# Editing a minibinder against an invasion associated locus B family protein

Our starting design was a 74-residue helical minibinder, and its target was an invasion associated locus B family protein from Pseudovibrio sp. POLY-S9. All structures and binding changes here were computed, and none was checked by measurement.

Target: MHSFFQHNFCYITRAKSLIALLLFCTSASAQENPSDTLKSQSDWQILCDSPNQAVQTRQNCRMSQTLVDQEQARSLLVARVFAGKQPSLLIQTPLQVFVKAGVVVQVDKGKRYAFAYEFCNTEGCFAGIPLPASLLNSFKRGKTAVFRIQDTQGNQAGFDISLKGFTKTYKELMQKQ

Starting design: MEEEDFEDLYDEFERVLMDSGVDEKTAEEIFEELREKRGDISFSEVKRILRENGLELSPDYLMILLIRVRASNQ

Co-folded model of the target and the binder:
Amino acid sequence: MHSFFQHNFCYITRAKSLIALLLFCTSASAQENPSDTLKSQSDWQILCDSPNQAVQTRQNCRMSQTLVDQEQARSLLVARVFAGKQPSLLIQTPLQVFVKAGVVVQVDKGKRYAFAYEFCNTEGCFAGIPLPASLLNSFKRGKTAVFRIQDTQGNQAGFDISLKGFTKTYKELMQKQ
Amino acid sequence: MEEEDFEDLYDEFERVLMDSGVDEKTAEEIFEELREKRGDISFSEVKRILRENGLELSPDYLMILLIRVRASNQ
């Protein structure tokens, strides 16, 4: 769907330089830096399976954040949090990791928590941990969770996961459990 | 306490298992075997139990099942 600005500005320009300026209209919209919901909301998204209409019970939900390599348009790291009586943290990393080094998470300047990979498939490597209360509280209070891994050459990579909106989204997630 | 945690796990995953093609009795049998092996249950043991019943779970559900089965003894 085209907005009025993209439509009318592109229309006026399109009436004179029609099809070629369609691409420029999208470029012009990009240059005006379109209003984005990123500046006003949580950086975490709740993802749920489809609800069962006949039962009207709890949905299988989690909260998620994905870091993307903008140049290659591919996922660098996926972080998911599951609520419930046993809150859990689940991480999907890229392939070609040094498995024995595991994943290390640190919130701001806080304590480091290490956990192991369990398996890899064609989409990445998967690690997870029950969330201890201390780490969950750090996610609620903190600004950034940095996840560190090693690749197969021994290089370290750090992935910054924003904790903006974590507490609010986690409360919403608990209400869906 | 530990029994309630495992019952909560069963309630959470029963629907996922049955959507994958097993009946309720088979889901109960899977969870009885998971209950017996909990503690340091390995990824390969969870996969074996699931495969023996014709099941494959998504990576997310497989990981969360593993994490929570291990934790249910605490």
């Amino acid at each position: 769907m085209h907005s009025f600005f993209q439509h009318n500005f592109c229309y006026i320009t399109r009436a004179k330089s029609l099809i070629a300026l369609l691409l420029f209209c999208t470029s012009a919209s990009a240059q005006e830096n379109p209003s984005d919901t990123l500046k006003s909301q949580s950086d975490w998204q709740i993802l749920c399976d489809s609800p069962n209409q006949a039962v009207q019970t709890r949905q299988n939900c989690r909260m998620s954040q994905t870091l993307v390599d903008q140049e290659q348009a591919r996922s660098l790291l996926v972080a998911r949090v599951f609520a419930g009586k046993q809150p859990s943290l689940l991480i999907q990393t890229p392939l070609q990791v040094f498995v024995k080094a595991g994943v290390v998470v640190q919130v701001d300047k806080g304590k480091r928590y290490a956990f192991a990979y369990e398996f890899c498939n064609t989409e990445g490597c998967f690690a997870g941990i029950p969330l201890p209360a201390s780490l969950l509280n750090s996610f609620k209070r903190g600004k950034t969770a940095v996840f560190r891994i090693q690749d197969t050459q021994g290089n370290q990579a750090g992935f910054d996961i924003s904790l903006k909106g974590f507490t609010k989204t986690y409360k919403e997630l608990m209400q869906k459990q | 306490m530990e029994e309630e945690d495992f019952e909560d796990l069963y309630d959470e995953f029963e629907r996922v298992l049955m959507d994958s093609g097993v009946d309720e009795k088979t889901a109960e049998e899977i969870f009885e075997e998971l209950r017996e092996k909990r503690g340091d249950i390995s990824f390969s043991e969870v996969k074996r139990i699931l495969r023996e019943n014709g099941l494959e779970l998504s990576p997310d559900y497989l990981m969360i099942l593993l994490i929570r089965v291990r934790a249910s003894n605490q």

The binder laid helix 4 across the target's strands. Its Met63, Ile64 and Ile67 covered a largely nonpolar patch, while Asp60 paired with the target's Arg62 and Arg80, and Arg70 with the target's Glu118. Helix 3 reached the target's Phe119, and helix 1 met loops carrying the target's Arg58 and Lys85.

## 1. L66K

We begin in helix 4, where Leu66 rested against the target's Glu118. Predicted binding by the L66K variant trailed far behind that of the starting design. No reliable pose emerged. Lysine might seem a natural partner for glutamate, but leucine's compact, greasy shape probably mattered more.

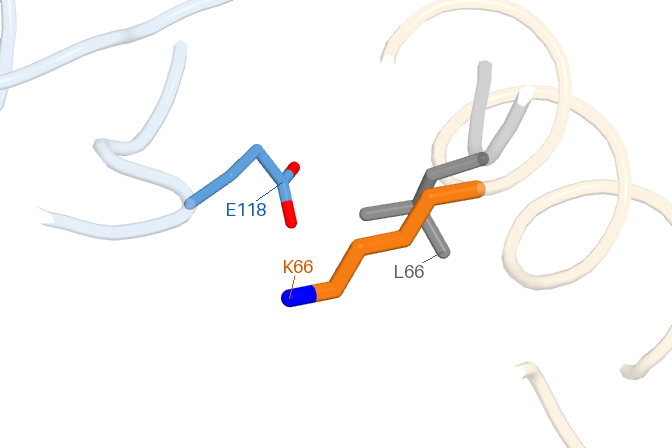
L66K beside the target's Glu118, with the old side chain gray, the new one orange and target residues blue. Dashes in these pictures mark polar contacts in a single prediction; the text follows the consensus of the predictions, so the two can differ.

## 2. F43Y

In helix 3, Phe43 lay against the target's Phe119. From what the model said, F43Y likely enhanced binding, and it became the best design so far.

The binder shifted. Tyr43 contacted the target's Glu118 as well as Phe119, and its backbone hydrogen-bonded to Glu118. The binder's Val16 reached the target's Pro51, and its Ser20 and Leu57 reached Asn52, although Asp5 and Pro59 lost contacts. The gain may have come from this reseating rather than directly from the added hydroxyl.

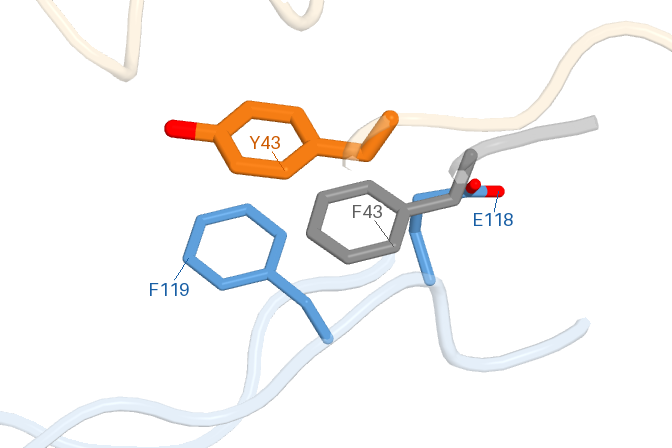
F43Y with the target's Glu118 and Phe119.

## 3. S20M

Ser20, in helix 1, now hydrogen-bonded to the target's Asn52. The model's output for S20M was impaired binding. Methionine still touched Asn52, but trading a hydrogen bond for greasy contact probably suited that polar partner poorly.

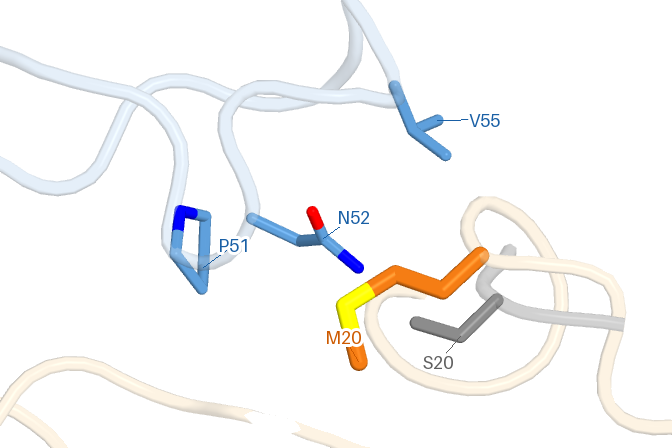
S20M with the target's Pro51, Asn52 and Val55.

## 4. D19N

Next door, Asp19 formed a salt bridge with the target's Arg58. Here was the takeaway for D19N: predicted binding deteriorated. Neutral Asn19 only grazed the target's Thr57, and the binder's contacts with Pro51 and Asn52 disappeared. Helix 1 apparently lost a hold without finding a replacement.

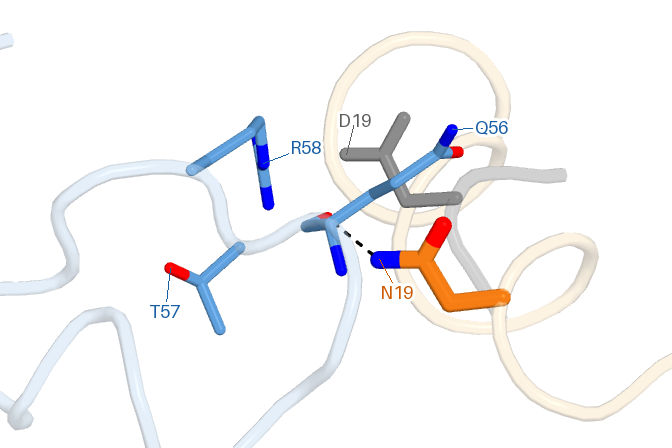
D19N with the target's Gln56, Thr57 and Arg58.

## 5. D60Q and I67S

This step made two edits in helix 4. Asp60 paired with the target's Arg62 and Arg80, and Ile67 sat on the target's Ser88 and Gly128 through Pro130. Modelled binding fell far below that of the best design so far.

The pose moved, and both new residues barely reached the target. Losing the charge pairs or the nonpolar bulk could each have been costly; we cannot separate them.

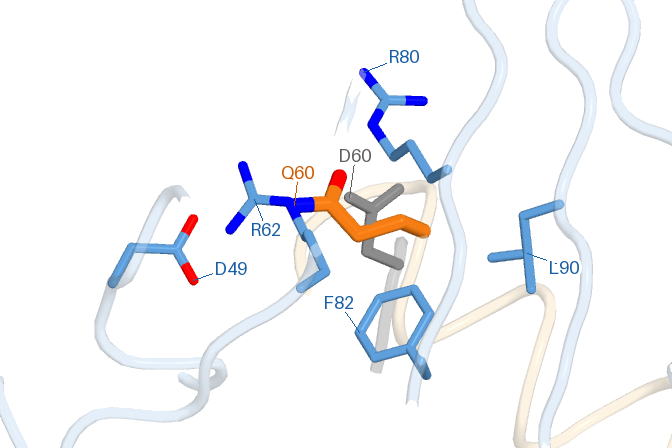
D60Q with the target's Asp49, Arg62, Arg80, Phe82 and Leu90.

## 6. L66F

Back to Leu66, which still leaned on the target's Glu118. According to the model, L66F likely diminished binding greatly. Phenylalanine kept that contact, but the binder moved, losing the hydrogen bonds of Ser20 and Tyr43. Together with the lysine result, this suggested that position 66 needed the right shape as well as nonpolar character.

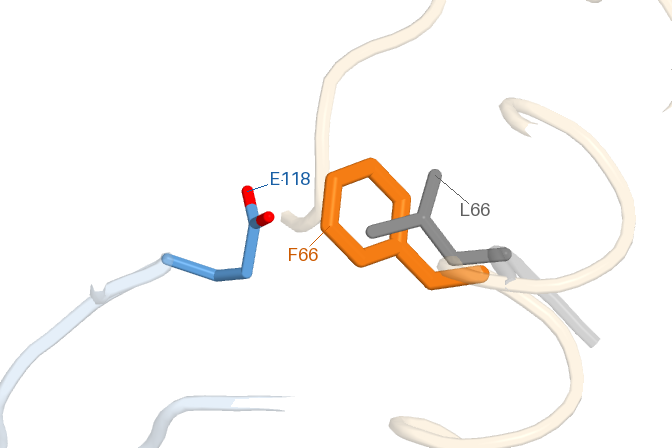
L66F beside the target's Glu118.

## 7. R15Q, L57I and R68K

Arg15 in helix 1 stood near a like charge, the target's Arg58. Leu57, in a loop, touched the target's Asn52, and Arg68 in helix 4 contacted the target's Gln86 and hydrogen-bonded to the Ala83 backbone. The model returned impaired binding for the trio.

Ile57 kept its partner, but Gln15 and Lys68 made only glancing contact, and Val16 and Ser20 lost theirs. Any relief from charge repulsion was apparently outweighed.

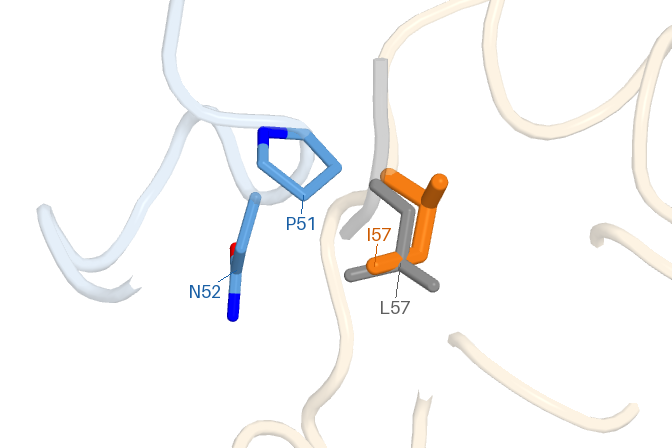
L57I with the target's Pro51 and Asn52.

## 8. Y43F, I64A and R68L

Tyr43 held the target's Glu118 and Phe119, Ile64 in helix 4 met the target's Phe82, and Arg68 engaged the target's Ala83 and Gln86. The takeaway was that predicted binding deteriorated sharply.

The model found no convincing placement. Undoing the earlier tyrosine gain and shrinking position 64 were plausible causes, though no edit could be singled out.

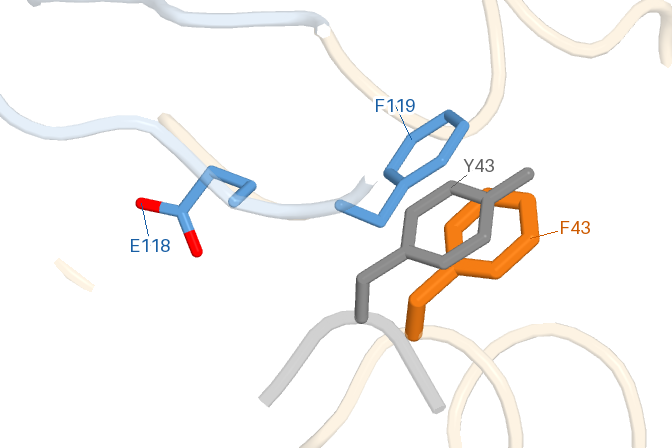
Y43F with the target's Glu118 and Phe119.

## 9. R70N

Near the end of helix 4, Arg70 made a salt bridge with the target's Glu118. Computed binding by the R70N variant lagged far behind that of the best design so far. Short, neutral Asn70 found no lasting partner, the pose changed, and Tyr43 lost its hydrogen bond. The salt bridge probably helped hold the helix in place.

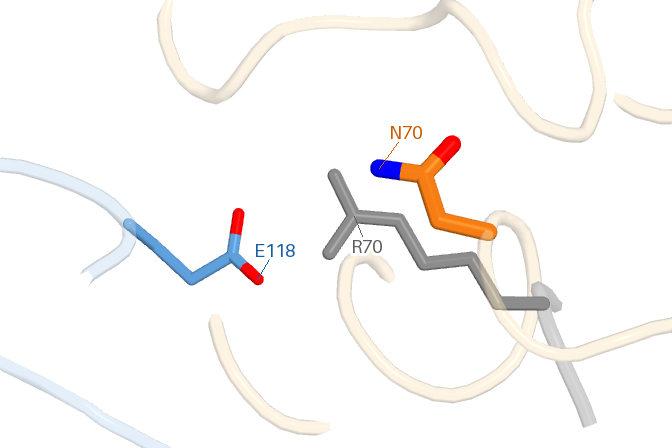
R70N beside the target's Glu118.

## 10. R15K, E28K and R70V

Arg15 lay near the target's Arg58, Glu28 in helix 2 had no consistent target contact, and Arg70 paired with the target's Glu118. From what the model said, these edits likely diminished binding severely. No trustworthy pose remained. Losing Arg70 again was the natural suspect, although the other edits may have contributed.

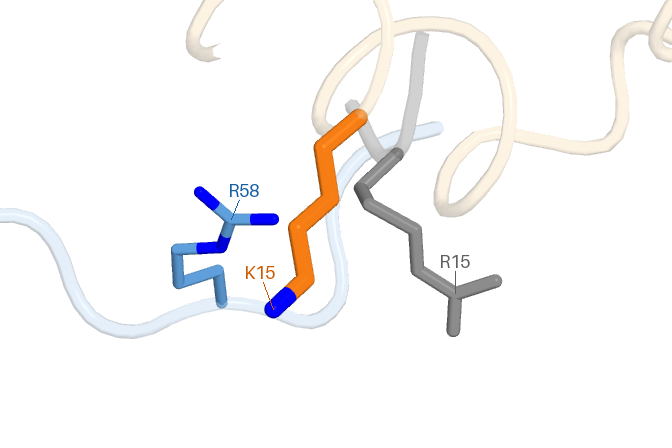
R15K beside the target's Arg58.

## 11. P59I and I64H

Early in helix 4, Pro59 only brushed the target's Phe119, while Ile64 rested on the target's Phe82. The model's output was improved binding, making this the best design so far.

Ile59 settled against the target's Phe119 and Phe126. His64 kept the Phe82 contact and added a hydrogen bond to the target's Ser88. Either could have helped: isoleucine offered nonpolar surface to aromatic rings, and histidine suited a spot with both aromatic and polar neighbours.

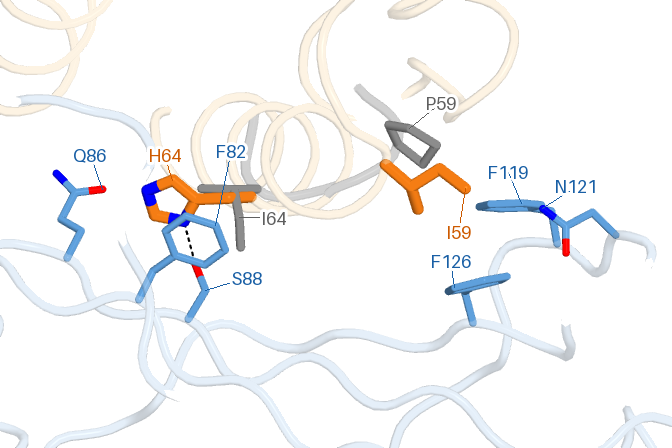
P59I and I64H with the target's Phe82, Ser88, Phe119 and Phe126.

## 12. D5E, L57Y and M63F

Asp5 in helix 1 grazed the target's Gln86, and Leu57 no longer had a regular partner. Met63, in the middle of helix 4, nestled among the target's Leu90, Glu118, Phe119 and Ala127. The takeaway here was that modelled binding deteriorated badly.

Glu5 and Tyr57 made little or no contact, while Phe63 additionally reached the target's Phe126 and Gly128. The contacts did not explain the drop, though a rigid ring may have fitted less comfortably than flexible methionine.

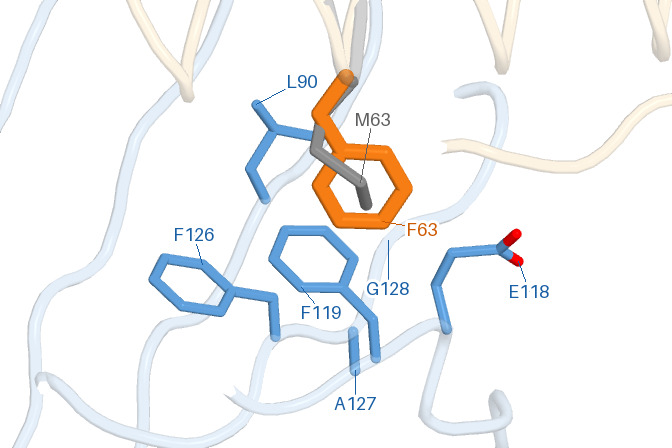
M63F with the target's Leu90, Glu118, Phe119, Phe126, Ala127 and Gly128.

## 13. D19L, S42T and M63A

Asp19 now barely reached the target's Arg58, Ser42 in a loop skimmed the target's Glu118, and Met63 occupied its central patch. Predicted binding by this variant fell well short of the best design so far, by a large margin.

Leu19 and Thr42 offered almost no contact. Ala63 retained only the target's Leu90 and Phe119, and Tyr43 let go of Glu118. An underfilled centre was a plausible cause, though not an isolated one.

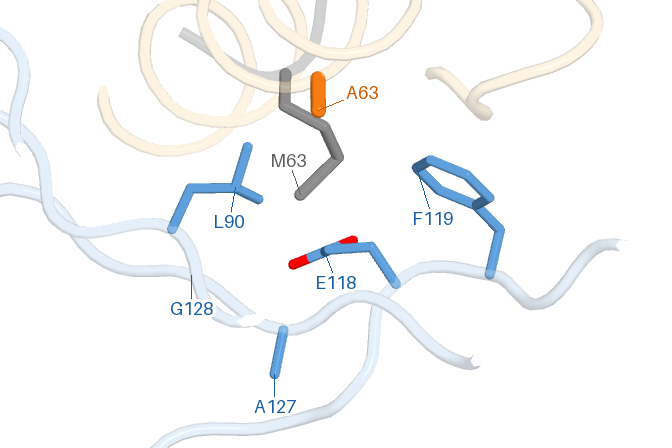
M63A with the target's Leu90, Glu118, Phe119, Ala127 and Gly128.

## 14. D8I, I67L and R68L

Asp8 in helix 1 paired with the target's Lys85, Ile67 covered the target's Ser88 and Gly128 through Pro130, and Arg68 hydrogen-bonded to the target's Gln86. By the model's account, these edits likely enhanced binding, and they gave us a new best design so far.

Ile8 lay against Lys85, Leu67 against Gly128 through Pro130, and Leu68 against Gln86. The binder's Leu9 also reached Gln86, and Tyr61 gained contacts. Lysine and glutamine have carbon stems that can accept nonpolar packing, which may explain the group's gain. R68L, part of the decline in step 8, was evidently tolerable in this company.

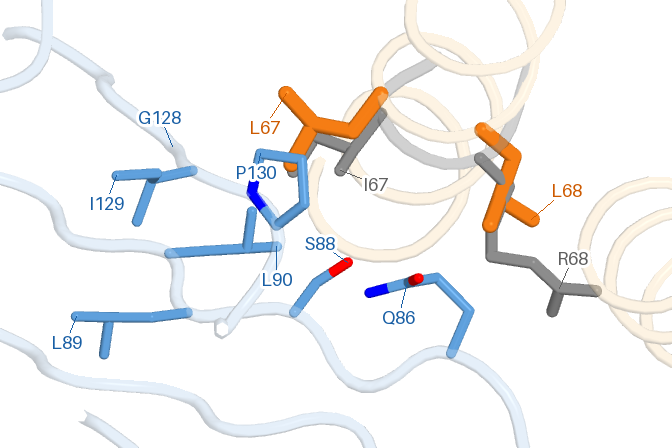
I67L and R68L with the target's Gln86, Ser88, Gly128, Ile129 and Pro130.

## 15. Y43R and M63H

Tyr43 and Met63 both touched the target's Glu118 and Phe119, with Met63 also reaching Leu90 and Ala127. The model's output was heavily impaired binding.

Arg43 made no sustained contact, and Tyr61 lost several. His63 kept methionine's neighbours and added the target's Phe126. Removing the ring at 43, burying a polar group at 63, or both could have been responsible.

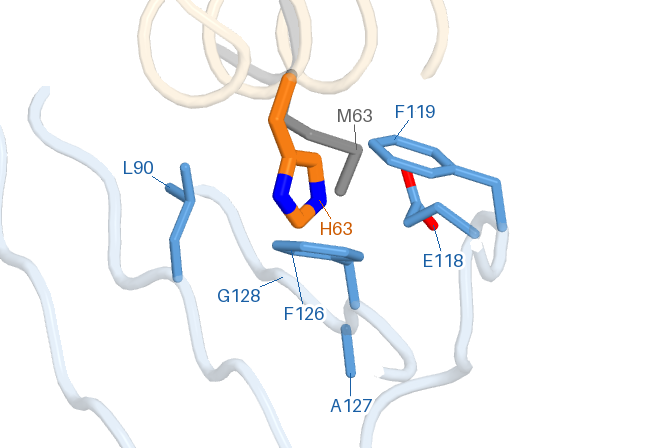
M63H with the target's Leu90, Glu118, Phe119, Phe126 and Ala127.

## 16. D11E and D19N

In helix 1, Asp11 and Asp19 formed salt bridges with the target's Lys85 and Arg58, respectively. The takeaway was that predicted binding held about steady, so the edits were not kept.

Glu11 preserved its bridge, and Asn19 hydrogen-bonded to the target's Asn60. That replacement bond, absent in step 4, may explain why D19N was tolerated here.

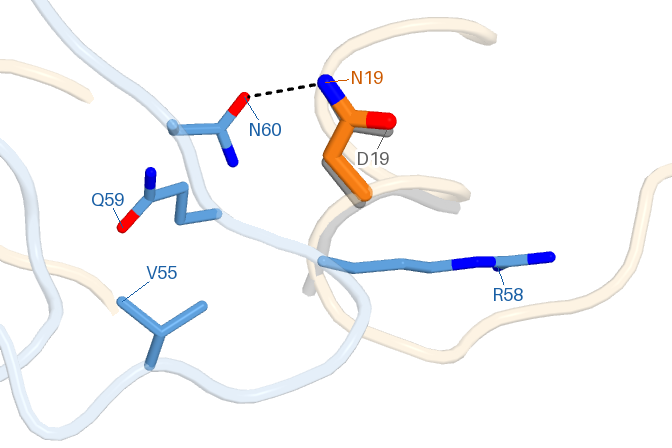
D19N with the target's Val55, Arg58, Gln59 and Asn60.

## What this target wants

The best design overall came from step 14 and carried D8I, F43Y, P59I, I64H, I67L and R68L. It had a confidently modelled interface and far better predicted binding than the start.

Final design: MEEEDFEILYDEFERVLMDSGVDEKTAEEIFEELREKRGDISYSEVKRILRENGLELSIDYLMHLLLLVRASNQ

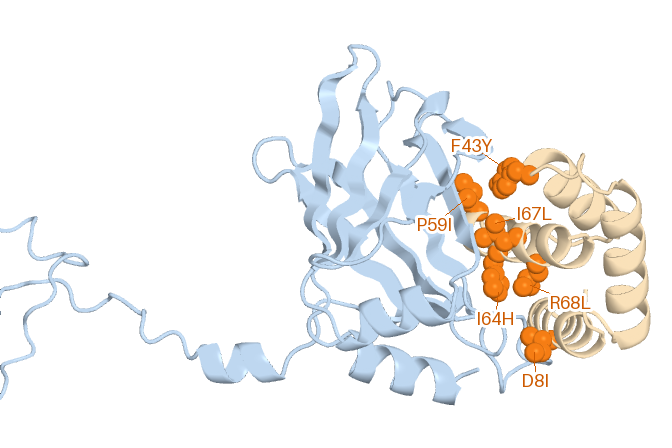
The final complex, with the target pale blue, the binder pale orange and side chains that differ from the start as orange spheres.

The predictions favored a snug, mostly nonpolar face on the binder's helix 4: Ile59 on the target's Phe119 and Phe126, flexible Met63 in the centre, Leu66 against Glu118, and Leu67 over Gly128 through Pro130. They also favored Tyr43 beside the target's Glu118 and Phe119, and His64 between its Phe82 and Ser88.

Around that face, the preferred designs kept acidic Asp60 at the target's Arg62 and Arg80, long, basic Arg70 at its Glu118, and polar partners at binder positions 19 and 20. Nonpolar residues at 8 and 68 suited the target's Lys85 and Gln86. The evidence was firmest for positions 20, 43, 66 and 70, and for 19 in one setting, since those were edited alone.

The predictions argued against a charge or ring at 66, removing Arg70, and, less directly, replacing Met63 or shrinking 64 or 67. They rewarded fit, and simply touching more of the target was not enough.